# Mutating a nanobody against a Kocuria RelE/ParE family toxin

The target is a type II toxin-antitoxin system RelE/ParE family toxin from Kocuria.

Target sequence: MWGTLMALKLVDASGGASQSNLTRELAKFPEPVRARFRSMMRSYAAEPQDQRPDFAKLSALKGLREARYKYRGNQYRLFFAVTTTEVQMLCAFHKTNKADTQRFAKRAKTRRQNFQRV

Starting nanobody, numbered sequentially along the chain: QVQLVESGGGLVQSGDSLRLSCTASGRTSSIDDVGWYRQAPGKRRELVADISSGGSTWYADSVKGRFTISRDNTKDTVYLQMNSLKPEDTAVYYCNALVLRTGDMYWGKGTQVTVSS

The predicted pose of the binder on its target:
């Protein structure tokens, strides 16, 4: 049954007021980086798979995954979760140090919990 | 609700060009990003080229320099210009549209491109 895997719905689960937190975070990136992440997340939702270097599970925080992109020497990340029906985008950041992964994973986890309550 | 119809596929020789079209109907003003995927027999569907609402483009390495994606918003149509076609480009090509606000994705039924040596 090739090419017939059910596509998951792509959802902004980052929270926020009139502008979502994810939209505000992505707005800080160069436009090509923003566009690439949307493209990557669309492809993941269409046929989910965790294939490095683009996608990986976050081993320290169960249920979280990351999308990775390097642009002009800068490393960018988008953290998301996957359910049976959705790809839930949670946060995005420019990775500049070793502590960023844990800090932003905590942020993503909090946002996911808040998204599930609404 | 959006419908996508691809056209422009066919049988061509190696080195030839083709232009694929993806025309949208329905609630087309809500469409943000459009991309072209392809699937060869026995292979996974892969993204070939993508264009955002802001006009940013992306291309798979296998097609960079040969394929060009563009959009004409007055016709609700996205094009894939495919130059210097190779037998490896043989696949069914699918158009995909994303509506960011809802997360909905729409697929066309696909158009066959066959490149003979």
């Amino acid at each position: 049954m090739w090419g017939t895997l059910m596509a998951l719905k792509l959802v902004d689960a980052s929270g926020g007021a009139s502008q979502s937190n994810l939209t505000r975070e992505l707005a800080k990136f160069p436009e090509p980086v923003r566009a690439r992440f949307r493209s990557m997340m669309r492809s993941y939702a269409a046929e989910p798979q965790d294939q490095r270097p683009d996608f990986a599970k976050l081993s320290a925080l169960k249920g979280l995954r990351e999308a990775r992109y390097k642009y002009r020497g800068n490393q960018y990340r988008l953290f998301f979760a996957v359910t049976t029906t959705e790809v839930q985008m949670l946060c995005a950041f420019h990775k500049t140090n070793k502590a960023d992964t844990q800090r932003f994973a905590k942020r993503a986890k909090t946002r996911r919990q808040n998204f599930q309550r609404v | 609700q959006v419908q996508l119809v691809e056209s422009g596929g066919g049988l061509v020789q190696s080195g030839d060009s083709l232009r694929l079209s993806c025309t949208a109907s329905g609630r087309t003003s809500s469409i943000d990003d459009v991309g072209w995927y392809r699937q060869a027999p026995g292979k996974r569907r892969e993204l070939v080229a993508d264009i955002s609402s802001g006009g940013s483009t992306w291309y798979a390495d296998s097609v960079k320099g040969r394929f060009t994606i563009s959009r004409d918003n007055t016709k609700d149509t996205v094009y894939l210009q495919m130059n210097s076609l190779k037998p490896e480009d043989t696949a069914v090509y699918y158009c995909n549209a994303l509506v960011l606000r809802t997360g909905d994705m729409y697929w066309g039924k696909g158009t066959q491109v066959t490149v003979s040596s």

All structures and binding effects described here are computed, and none has been measured.

## 1. D33S+T57P

The takeaway for D33S+T57P is that predicted binding improves. In CDR1, Asp33 rests against target Arg38, whereas the smaller Ser33 hydrogen-bonds to Arg42 on the same helix. In CDR2, Thr57 has no steady contact, and Pro57 only grazes that helix. The new hydrogen bond may help, but this variant cannot separate the mutations. Both are carried forward.

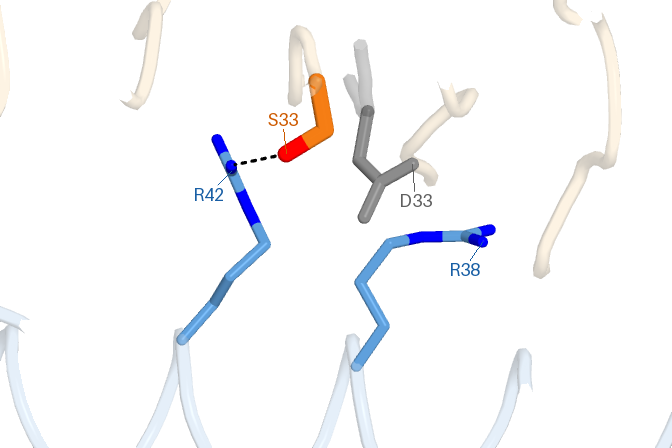
D33S near target Arg38 and Arg42, with the old side chain in gray, the new one in orange and target residues in blue. Each close-up shows one of several predicted models, with close polar atoms joined by dashes; the text counts only contacts that most of the models share.

## 2. V34M

Swap in V34M and the binder is predicted to bind much like the best design so far. Valine and methionine at this CDR1 position both only brush target Arg42, so the longer side chain finds little to engage. Val34 stays.

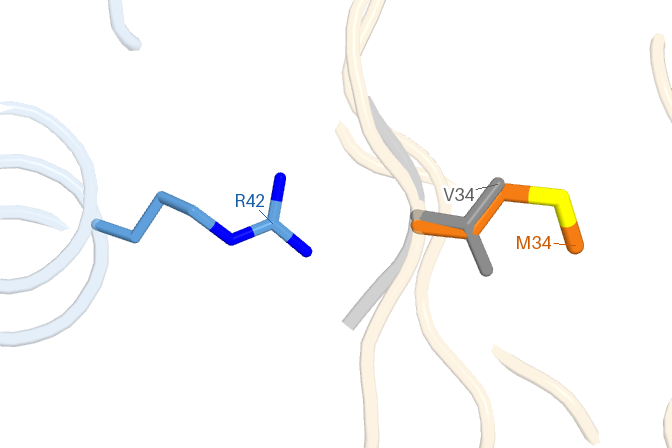
V34M beside target Arg42.

## 3. L100F+D104L

Relative to the best design so far, L100F+D104L makes the predicted interaction much weaker. In CDR3, Leu100 lies against target Leu10 and forms a backbone hydrogen bond with Asp12. Phe100 gives up both and leans on target Asp12 and Met89. Leu104 still touches target Lys9 but, being uncharged, cannot keep the salt bridge Asp104 makes there. Either mutation could be responsible, and neither is kept.

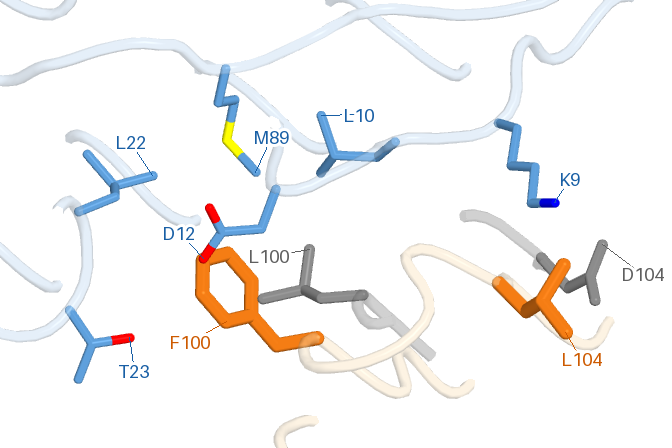
L100F+D104L with target Lys9, Leu10, Asp12 and Met89 among the residues drawn.

## 4. T102Y

In silico, T102Y should lower affinity for the target. Like threonine, tyrosine at this CDR3 position only skims target Lys9 and Val11. Nearby, binder Leu100 loses its backbone hydrogen bond with target Asp12. The bulky ring may disturb the loop, though the contacts do not settle the cause. Thr102 stays.

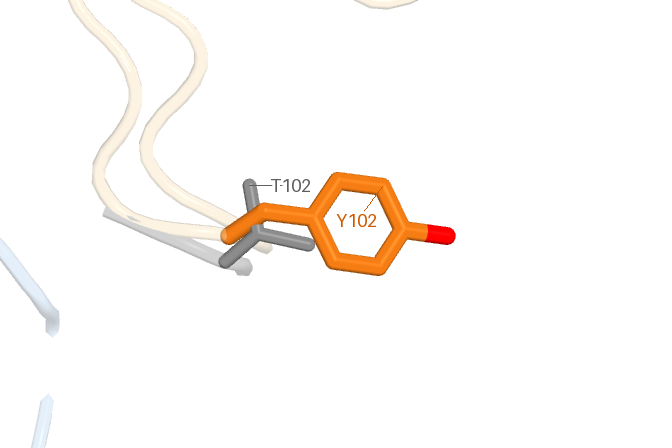
T102Y, with no target residue close enough to be drawn.

## 5. G35R

The modeled complex suggests that G35R greatly loosens binding. Gly35, in CDR1, makes only faint contact with target Arg42, and with arginine there the nanobody cannot be placed reliably on the target. Glycine has no side chain, so it may be leaving room that the interface needs. The mutation is dropped.

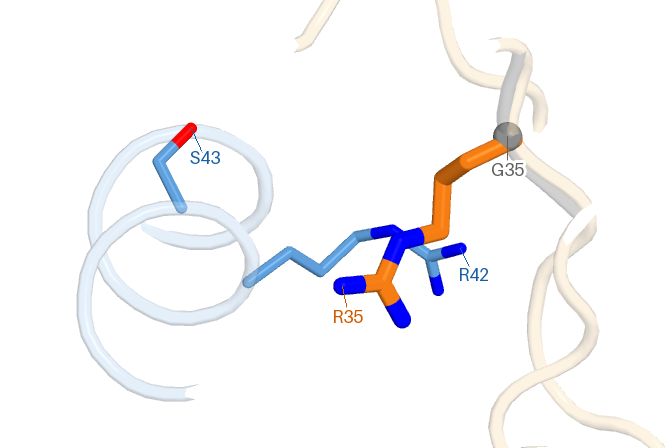
G35R laid onto the earlier design's pose, near target Arg42 and Ser43.

## 6. I51L+S56P

After I51L+S56P, the binder is expected to bind far more loosely, and its position on the target becomes uncertain. Both sites are in CDR2. Ile51 hardly reaches target Arg38, but Ser56 hydrogen-bonds to target Glu31 and, through its backbone, to Arg38. Proline lacks a hydroxyl and restricts the backbone, which makes it a plausible cause, although I51L may also contribute. Neither is kept.

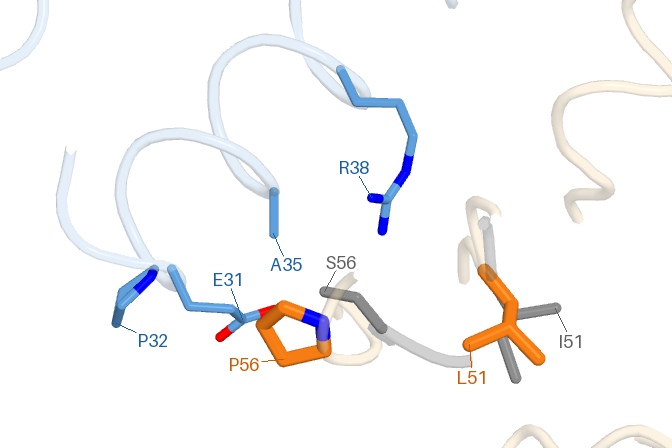
I51L+S56P laid onto the earlier design's pose, near target Glu31, Pro32, Ala35 and Arg38.

## 7. D50Q

For D50Q, the takeaway is that predicted binding deteriorates sharply. Asp50, in CDR2, forms salt bridges with target Arg38 and Arg42, while the glutamine variant has no dependable binding geometry. Glutamine is longer and neutral, so the result suggests that these arginines need a compact, negatively charged partner. Asp50 stays.

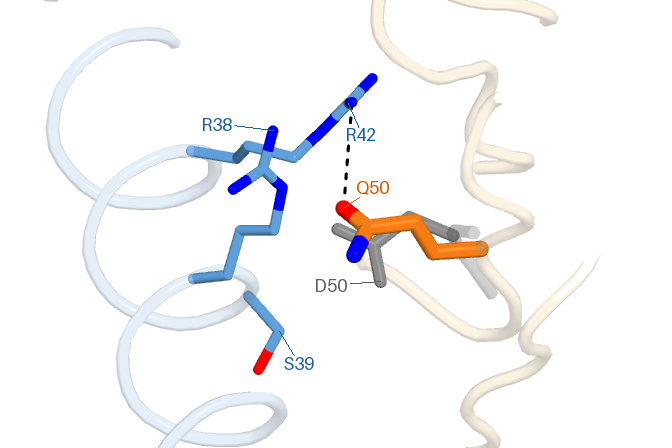
D50Q with target Arg38, Ser39 and Arg42.

## 8. G103P

Swap in G103P and the design ends up a weaker binder in the model. Gly103, in CDR3, makes a backbone-to-backbone hydrogen bond with Leu10 on a target strand. Pro103 loses it and sits against target Val11 instead. Proline has no backbone NH and little flexibility, which probably suits strand pairing poorly. Gly103 stays.

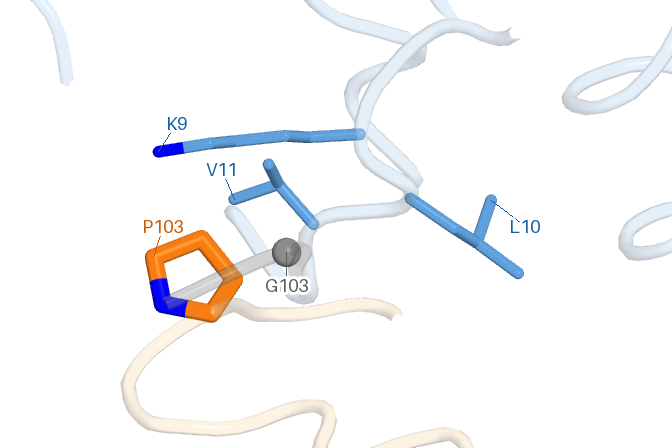
G103P with target Lys9, Leu10 and Val11.

## 9. M105F

Compared with the best design so far, M105F makes the predicted interaction stronger. Met105, in CDR3, has only glancing contacts, whereas Phe105 settles against target Leu10, Arg42, Ala45 and Ala46. The broad, rigid ring appears to fill the largely nonpolar space between the target's strand and helix. The gain comes despite losses elsewhere, including binder Leu100's backbone hydrogen bond with target Asp12. M105F is carried forward.

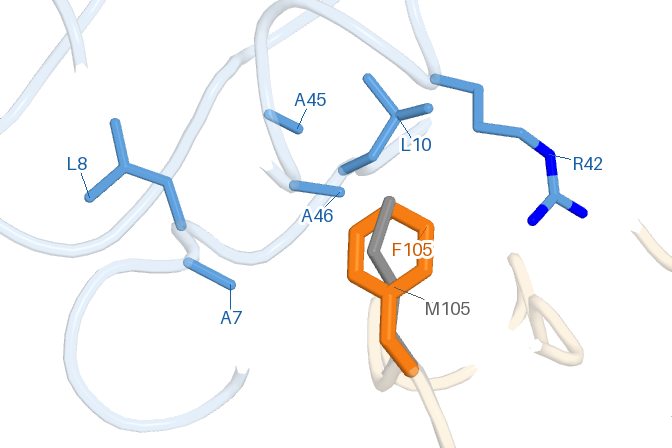
M105F with target Leu10, Arg42, Ala45 and Ala46 among the residues drawn.

## 10. L98Y

Computationally, L98Y should raise affinity for the target. Leu98, in CDR3, offers target Leu10 only nonpolar contact. Tyr98 keeps that contact and adds a hydrogen bond to the Leu10 backbone, a likely source of the gain. In the framework, Arg44 also gains a salt bridge with target Glu47, and Trp107 meets target Trp2. L98Y is carried forward.

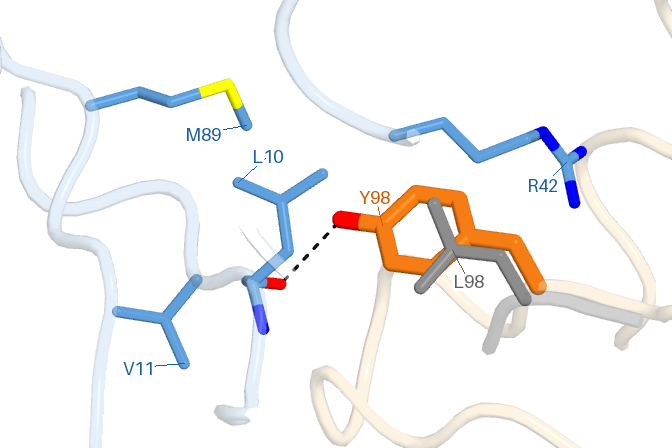
L98Y with target Leu10, Val11, Arg42 and Met89.

## 11. G35R

Modeling suggests that G35R, now made on the design containing Phe105 and Tyr98, again loosens binding severely. Gly35 still lies just within reach of target Arg42, and arginine again leaves no trustworthy arrangement of the complex. The CDR3 gains do not offset the apparent crowding, so Gly35 stays.

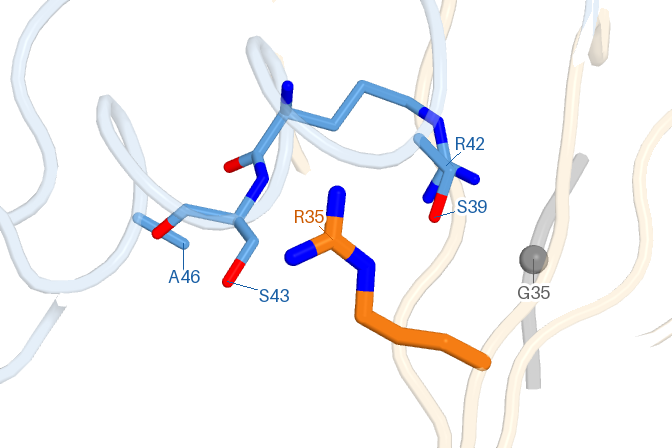
G35R with target Ser39, Arg42, Ser43 and Ala46.

## 12. W58Y

After W58Y, the binder is predicted to bind more loosely. Either ring at this CDR2 position lies along target Ala35, Arg36 and Ser39, but tryptophan hydrogen-bonds to Ser39 and tyrosine to Arg36. Binder Leu47 also loses contact with target Arg42. The larger indole, with its NH positioned for Ser39, seems the better match for this helix face. Trp58 stays.

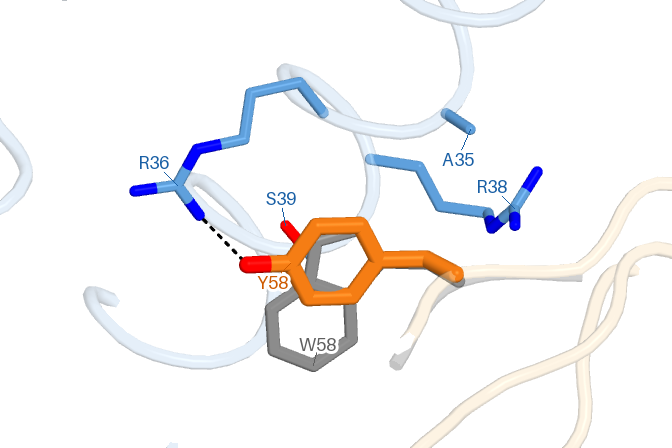
W58Y with target Ala35, Arg36, Arg38 and Ser39.

## 13. N96Q

The takeaway for N96Q is that predicted binding holds steady. Asn96, in CDR3, hydrogen-bonds to target Arg42 through both side chain and backbone. Gln96 preserves this and adds some packing, while binder Arg44 and Trp107 lose packing against target Glu47 and Trp2, respectively. Either amide appears to serve, and Asn96 stays.

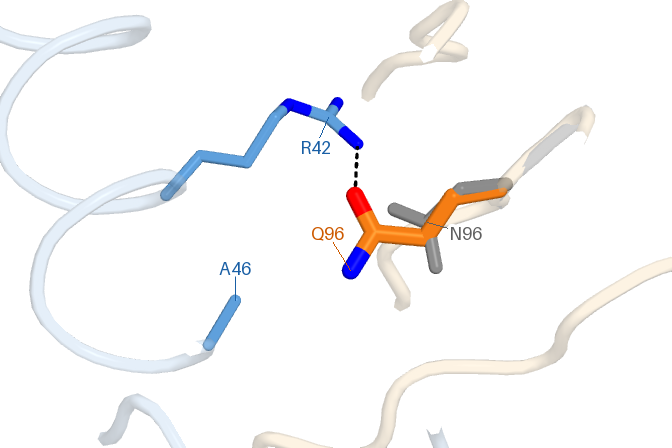
N96Q with target Arg42 and Ala46.

## 14. S33D

Swap in S33D, restoring the starting residue, and the design ends up a weaker predicted binder. Ser33 hydrogen-bonds to target Arg42 through its side chain and backbone. Asp33 loses these bonds and rests against target Arg38 without forming a salt bridge. This isolates one mutation from the first variant and supports serine's own contribution: placement seems to matter more here than opposite charge. Ser33 stays.

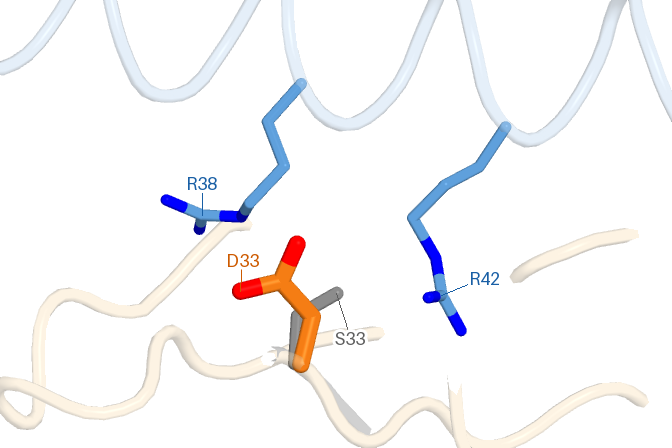
S33D with target Arg38 and Arg42.

## 15. Y98H

Relative to the best design so far, Y98H makes the predicted interaction neither stronger nor weaker. Like tyrosine, histidine lies against target Leu10 and hydrogen-bonds to its backbone. This supports the idea that the position benefits from a ring with a polar group, which leucine lacks. Tyr98 stays.

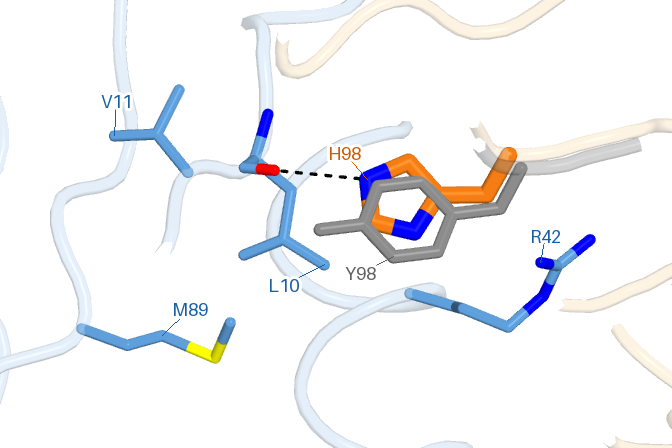
Y98H with target Leu10, Val11, Arg42 and Met89.

## 16. G35N

In silico, G35N should greatly lower affinity for the target. Asn35, like glycine, has only marginal contact with target Arg42, but its surroundings rearrange. Binder Asp32 gains a salt bridge with that arginine, Leu47 loses contact with it, and Arg44 loses its salt bridge with target Glu47. Because neutral asparagine fares badly too, lack of room explains this position better than charge repulsion alone. Gly35 stays.

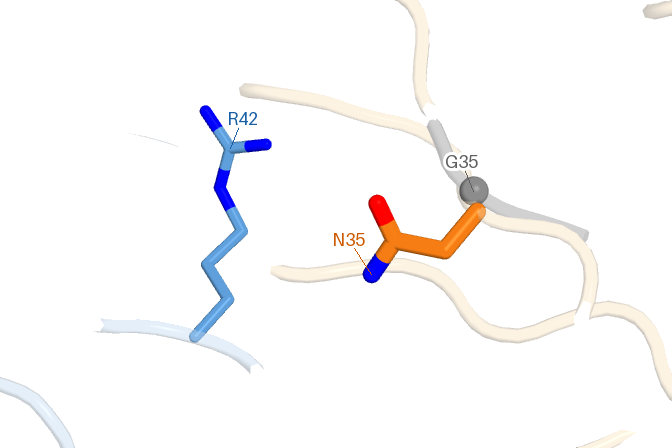
G35N beside target Arg42.

## What the predictions favor

The best design overall comes from variant 10 and carries D33S+T57P+L98Y+M105F. It is predicted to bind far better than the starting nanobody, with a confidently modeled interface.

Final sequence: QVQLVESGGGLVQSGDSLRLSCTASGRTSSIDSVGWYRQAPGKRRELVADISSGGSPWYADSVKGRFTISRDNTKDTVYLQMNSLKPEDTAVYYCNAYVLRTGDFYWGKGTQVTVSS

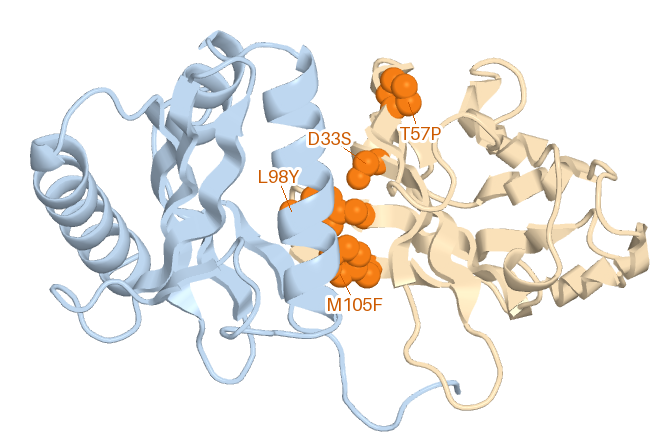
The final complex, with the target in pale blue, the binder in pale orange and side chains that differ from the start as orange spheres.

Along the target's helix, the predictions favor a binder built around target Arg38 and Arg42. Binder position 50 needs a negative charge for both arginines, while serine at 33 and an amide at 96 supply hydrogen bonds to Arg42. Tryptophan at 58 covers the helix near target Ser39, and Ser56 hydrogen-bonds to target Glu31.

At the target's strand, the predictions favor tyrosine or histidine at binder position 98 to engage Leu10, and phenylalanine at 105 to span strand and helix. Gly103 preserves backbone pairing with target Leu10. Asp104 supplies a salt bridge to target Lys9, though its value is not tested alone.

The models argue against enlarging binder Gly35, neutralizing Asp50, restoring Asp33, shrinking Trp58 to tyrosine, or placing tyrosine at 102 or proline at 103. The pairs I51L+S56P and L100F+D104L are also best avoided. Extra bulk is favored where it improves packing or adds a well-placed hydrogen bond, and it is often costly elsewhere.